A lone histidine sits in the middle of this site on a DUF488 family protein. It shares a helix with glutamates on one side and leucines on the other, and a largely hydrophobic loop runs alongside.

The target sequence is: MPTTPAPAPDVRVRRVYEPPSPGDGTRVLVDRLWPRGLAKADAHIDVWPKALCPSTELRHWFHGPGQGDYEEFRRRYEAELAAPEAAEALDHLRTLAETGPLTLLTATRHPETSHTTVLREELTG

The starting binder, an antibody Fv, is: VH: QVQLQQSGPRLVRPSQTLSLTCAISGDSVNGPLRVWSWIRQSPSRGLEWLGRTYPFLPGKNDYAVSVKSRITVNPDTSRNQFTLQLNSVTPEDTALYYCARLLFGLIVPVKDPNAYWGQGTLVTVSS VL: QSALTQPASVSGSPGQSITISCTGTSSNIGNYDYVNWYQQHPDKAPKVLLYEVSERASGVSSRFSGSKSGNTASLTISGLQAEDQADYHCSSFASGGQVVFGGGTKLTVL

Every structure and binding effect described here is predicted by computation, and none is measured. Binder residues are marked HC (heavy chain) or LC (light chain), and unmarked residues belong to the target. Numbering is sequential along each chain.

Initially, HC Leu106, Ile107 and Val110 of CDR-H3 span the helix and loop, HC Phe56 and Leu57 cover the target's Leu96, and CDR-L1 faces its Glu85 and Glu88. Each round makes one substitution in the template, the best design so far.

Round 1 makes HC V108K in CDR-H3, where the valine grazes Asp46, Val47 and Trp48. The variant ranks worse, and its placement on the target is uncertain. A long, charged side chain may be hard to accommodate beside this mostly nonpolar stretch.

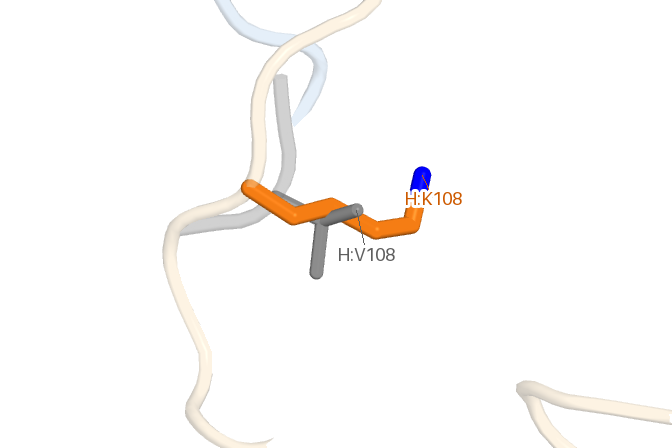
HC V108K, with the old side chain gray and the new one orange; target residues, blue in other close-ups, are too distant to appear. The close-ups each come from a single predicted structure, whose polar contacts are dashed; a bond that most other predictions lack is treated as absent in the text.

Round 2 makes HC L106F, replacing a CDR-H3 leucine that lies against Glu88, Ala89 and His92. Predicted binding is stronger, and the variant becomes the template. The phenylalanine keeps Ala89 and His92 and reaches Val47, Pro49 and Leu93, probably filling the hydrophobic space between helix and loop. LC Tyr34 gains a hydrogen bond to Glu85, while HC Ile107 loses Val47 and Leu93, and HC Val110 loses its backbone hydrogen bond to Asp46.

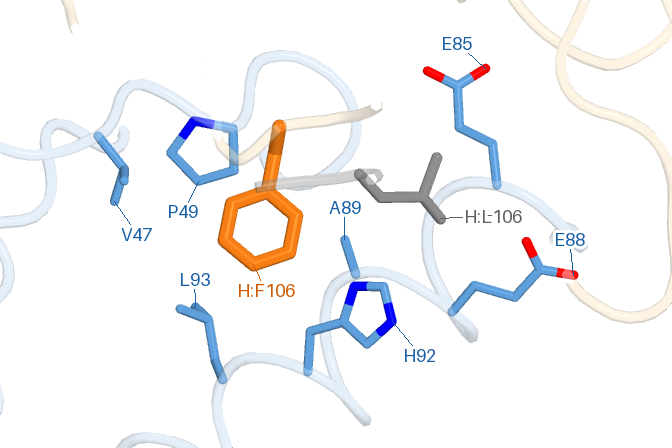
HC L106F among Val47, Pro49, Ala89, His92 and Leu93.

In round 3, LC Y34V replaces a CDR-L1 tyrosine that rests on Glu85 and hydrogen-bonds to it. The ranking is essentially unchanged, so the template stays. Valine hardly reaches Glu85, but HC Phe106 adds contacts with Glu85 and Glu88, and HC Val110 recovers its backbone bond, which may compensate.

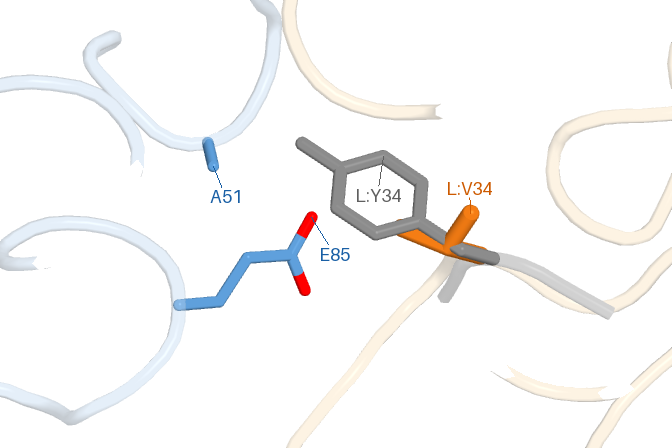
LC Y34V with Ala51 and Glu85.

Round 4 tries LC Y32H. This CDR-L1 tyrosine lies across Pro84, Glu85 and Glu88 and hydrogen-bonds to Glu88. The variant is far inferior by the score, and no reliable complex emerges. The smaller imidazole probably cannot reproduce both the tyrosine's coverage and its reach.

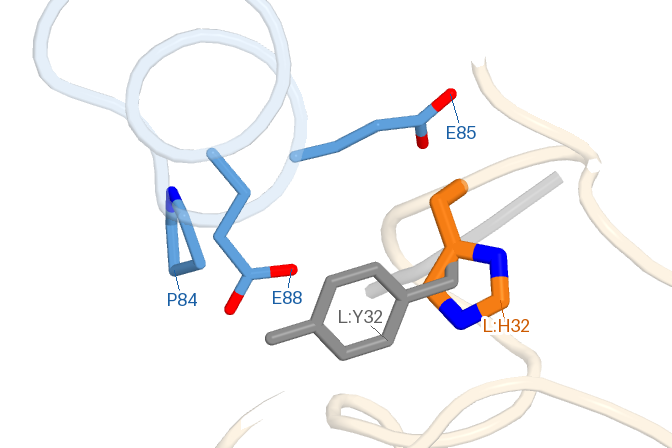
LC Y32H laid onto the template's pose, with Pro84, Glu85 and Glu88.

Round 5 makes HC L33F in CDR-H1, where the leucine touches Asp46, Val47 and Leu96. It ranks about level with the template and is not kept. The binder shifts, setting the ring against Val47, His92, Leu93 and Leu96. HC Tyr54 gains a hydrogen bond to Glu88 as LC Tyr32 loses its own, and HC Phe106 leaves His92, so gains and losses appear to cancel.

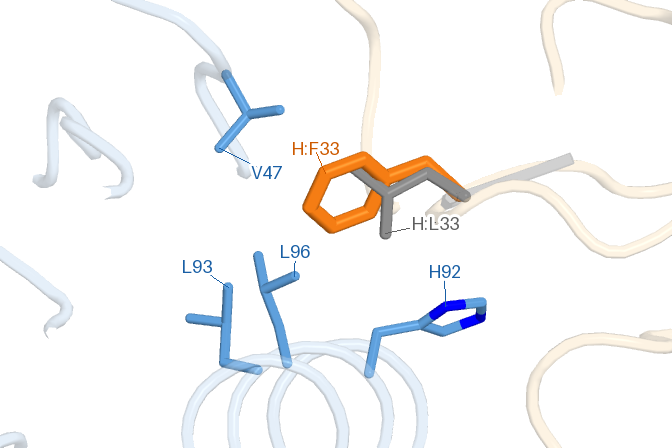
HC L33F with Val47, His92, Leu93 and Leu96, the old binder laid onto the new pose.

In round 6, HC F106Y adds a hydroxyl to the ring lodged among Val47, Pro49, Ala89, His92 and Leu93. Predicted binding is weaker, with no dependable geometry. The likely cost is burying a polar group in mostly nonpolar surroundings.

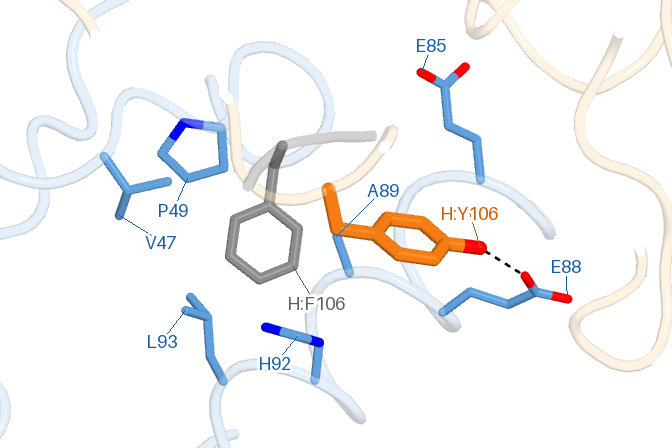
HC F106Y among Val47, Pro49, Ala89, His92 and Leu93.

Round 7 turns to CDR-L2 with LC E55I, at a glutamate that forms a salt bridge with Lys50. The variant ranks far worse and cannot be placed with confidence. Isoleucine offers the lysine no countercharge, which may account for the drop.

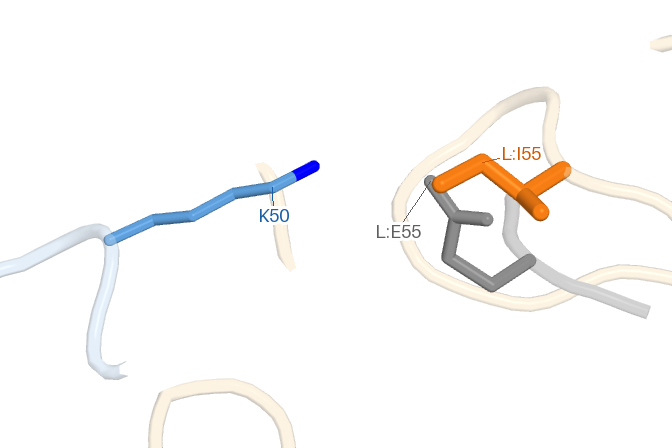
LC E55I beside Lys50.

Round 8 makes LC Y34F, removing the hydroxyl from the tyrosine that touches and hydrogen-bonds to Glu85. Predicted binding is much weaker, and the arrangement of the complex is unresolved. Valine also lacks that hydroxyl yet is tolerated, so the contacts do not explain this result.

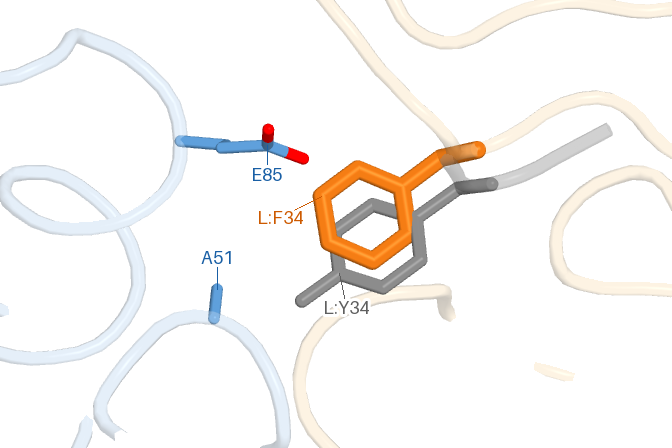
LC Y34F with Ala51 and Glu85.

In round 9, LC E55S puts serine in place of the glutamate paired with Lys50. The variant is far inferior by the score and finds no settled position. A short, neutral hydroxyl is apparently no substitute for the carboxylate.

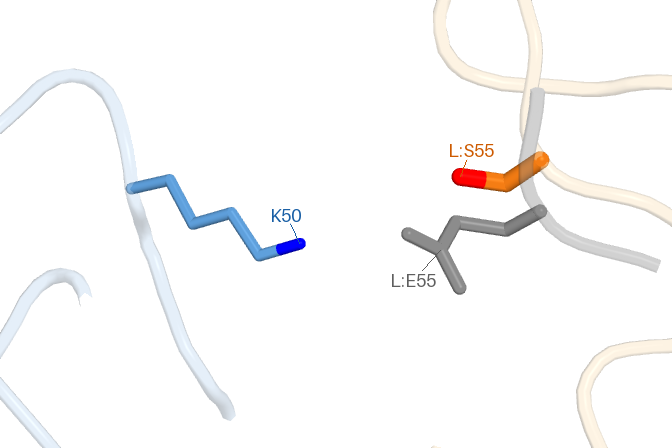
LC E55S beside Lys50.

Round 10 introduces LC G97H at a CDR-L3 glycine with no consistent target contact. It ranks worse, leaving the binding mode in doubt. No lost contact accounts for this, though the loop may need glycine's small size or backbone freedom.

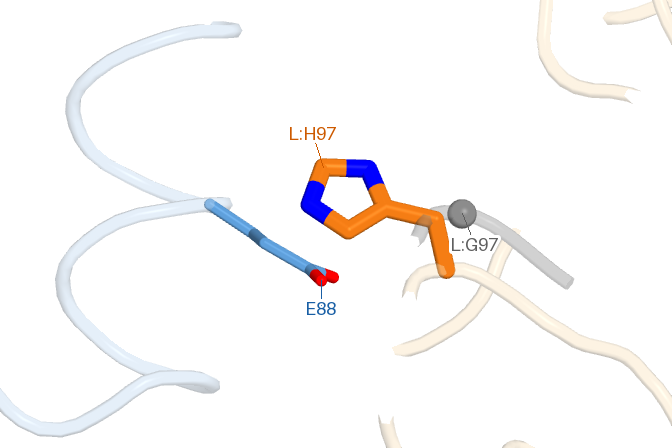
LC G97H near Glu88.

Round 11 makes LC Y32D, at the tyrosine covering Pro84, Glu85 and Glu88. Predicted binding is much weaker, and the new contacts cannot be assigned. Like histidine, aspartate probably covers too little surface, and it also brings negative charge toward the glutamates.

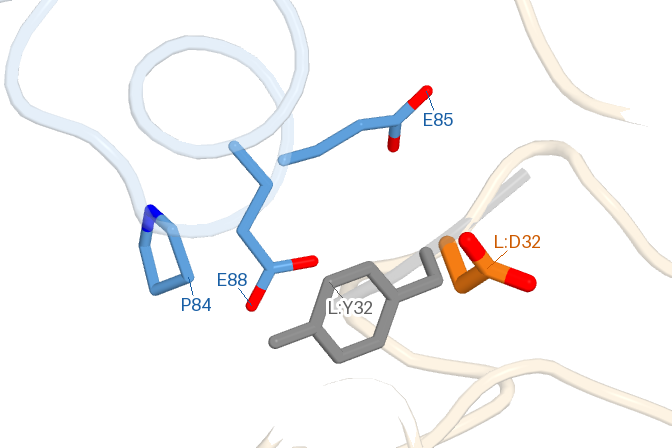
LC Y32D laid onto the template's pose, with Pro84, Glu85 and Glu88.

In round 12, HC F106Q replaces the ring that links Val47 and Pro49 to Ala89, His92 and Leu93. The variant ranks far worse, without a trustworthy pose. A flexible, polar amide seems to suit this hydrophobic space even less than tyrosine does.

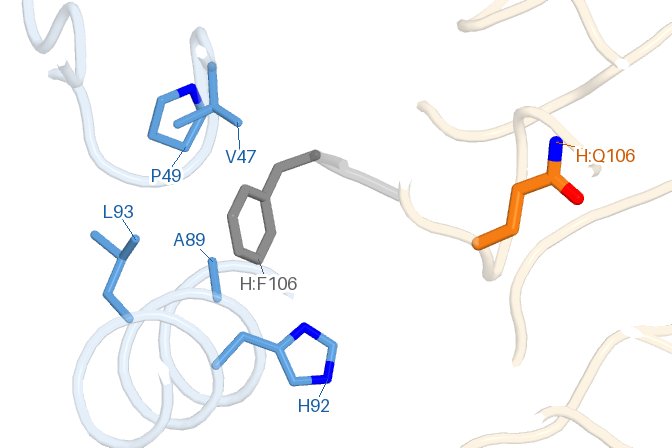
HC F106Q laid onto the template's pose, with Val47, Pro49, Ala89, His92 and Leu93.

Round 13 tries LC E55A, trimming the partner of Lys50 to a methyl group. Predicted binding is much weaker, and the binder's orientation is uncertain. Bulky, polar and small replacements fare alike here, which points to the missing charge as the common cause.

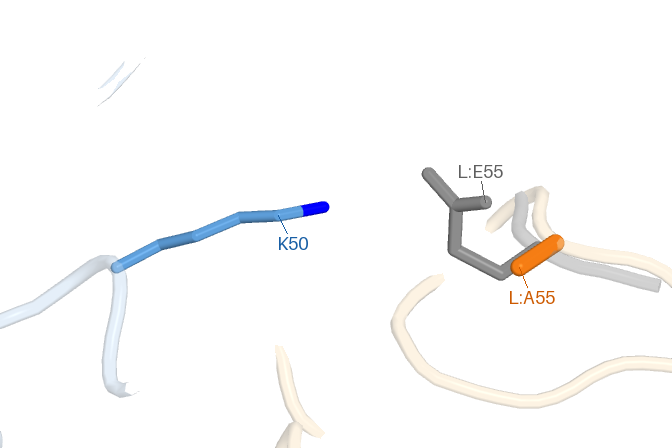
LC E55A laid onto the template's pose, with Lys50.

Round 14 makes HC I107F in CDR-H3, where the isoleucine now only brushes His92. The modelled interface improves greatly, and this variant becomes the template. The new ring lies against His92 and Leu96, plausibly because it is long and flat enough to cover helix surface that isoleucine misses. Elsewhere, LC Asn31 meets Pro84, and HC Leu33 loses Val47.

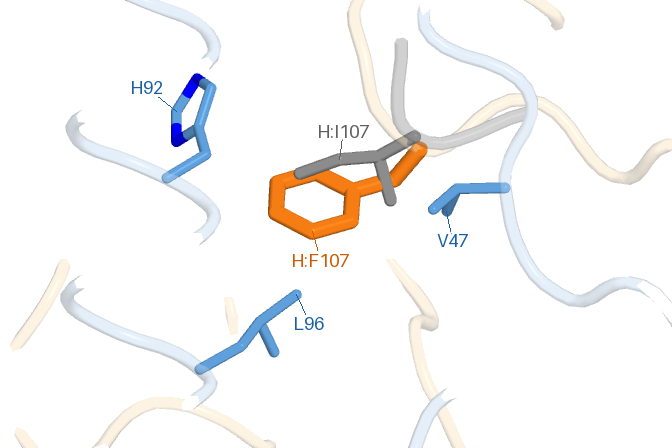
HC I107F with Val47, His92 and Leu96.

In round 15, HC F106L restores leucine where the ring touches Val47, Pro49, Ala89, His92 and Leu93. The variant is inferior by the score. Leucine reaches the same residues, but HC Phe107 loses its packing against Leu96, as does LC Tyr32 against Glu88, although HC Leu33 and LC Phe93 pick up those partners. Phenylalanine may fill the space more completely and hold its neighbours in place.

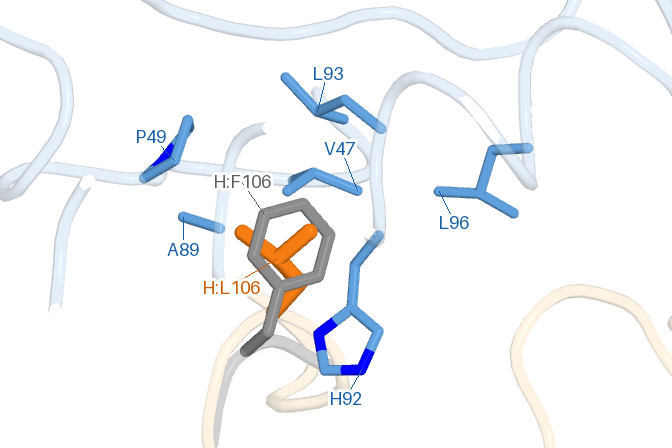
HC F106L among Val47, Pro49, Ala89, His92, Leu93 and Leu96.

Round 16 introduces HC P32H at a CDR-H1 proline with no lasting target contact. The variant ranks better and becomes the template. Histidine only skims Thr26 and Asp46, while HC Leu33 gains contact with Leu96. Such light contacts explain little; removing the proline may let the loop settle more favorably.

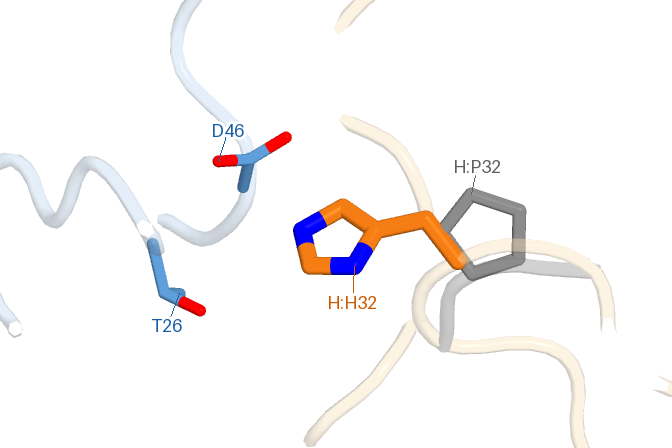
HC P32H with Thr26 and Asp46.

Round 17 makes HC F56N, at a CDR-H2 ring resting on Leu96. The modelled interface deteriorates, and the template stays. Asparagine merely grazes Thr99, and HC Phe107 also loses Leu96. New contacts from HC Phe106 to Leu96 and HC Lys60 to Thr95 apparently do not replace the lost hydrophobic cover.

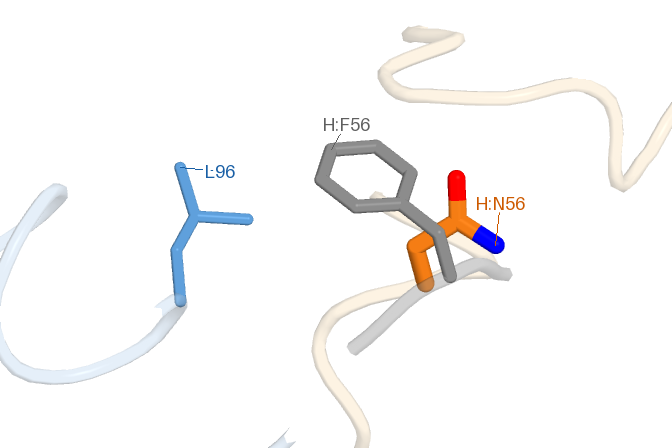
HC F56N beside Leu96.

The best design of the series carries HC P32H, L106F and I107F. It ranks far better than the start, and its interface is predicted with confidence.

Its sequence is: VH: QVQLQQSGPRLVRPSQTLSLTCAISGDSVNGHLRVWSWIRQSPSRGLEWLGRTYPFLPGKNDYAVSVKSRITVNPDTSRNQFTLQLNSVTPEDTALYYCARLLFGFFVPVKDPNAYWGQGTLVTVSS VL: QSALTQPASVSGSPGQSITISCTGTSSNIGNYDYVNWYQQHPDKAPKVLLYEVSERASGVSSRFSGSKSGNTASLTISGLQAEDQADYHCSSFASGGQVVFGGGTKLTVL

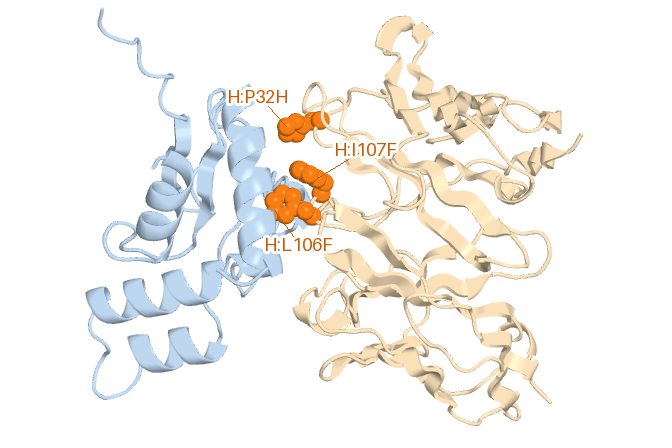
The whole final complex, with the target pale blue, the binder pale orange, and the HC P32H, L106F and I107F side chains as orange spheres.

Against this target, the predictions favor a hydrophobic centre with polar partners at its edge. Phenylalanine is preferred at HC 106, between the Val47 loop and the His92 helix, and at HC 107, over His92 and Leu96. HC Phe56 adds nonpolar cover on Leu96, alongside HC Leu33 and HC Leu57, while the untested HC Val110 sits against Trp34, Lys40, Ile45 and Val47. At HC 32, histidine ranks above proline.

At the edge, the predictions favor tyrosine at LC 32, for packing and a hydrogen bond to Glu88, and acidic side chains near Lys50. Glutamate outranks every replacement tried at LC 55, although in the final model LC Glu52 makes the salt bridge. LC 34 accepts tyrosine or valine but, for unclear reasons, not phenylalanine. The predictions also disfavor polar side chains at HC 106 and HC 56, histidine or aspartate at LC 32, lysine at HC 108 and histidine at LC 97.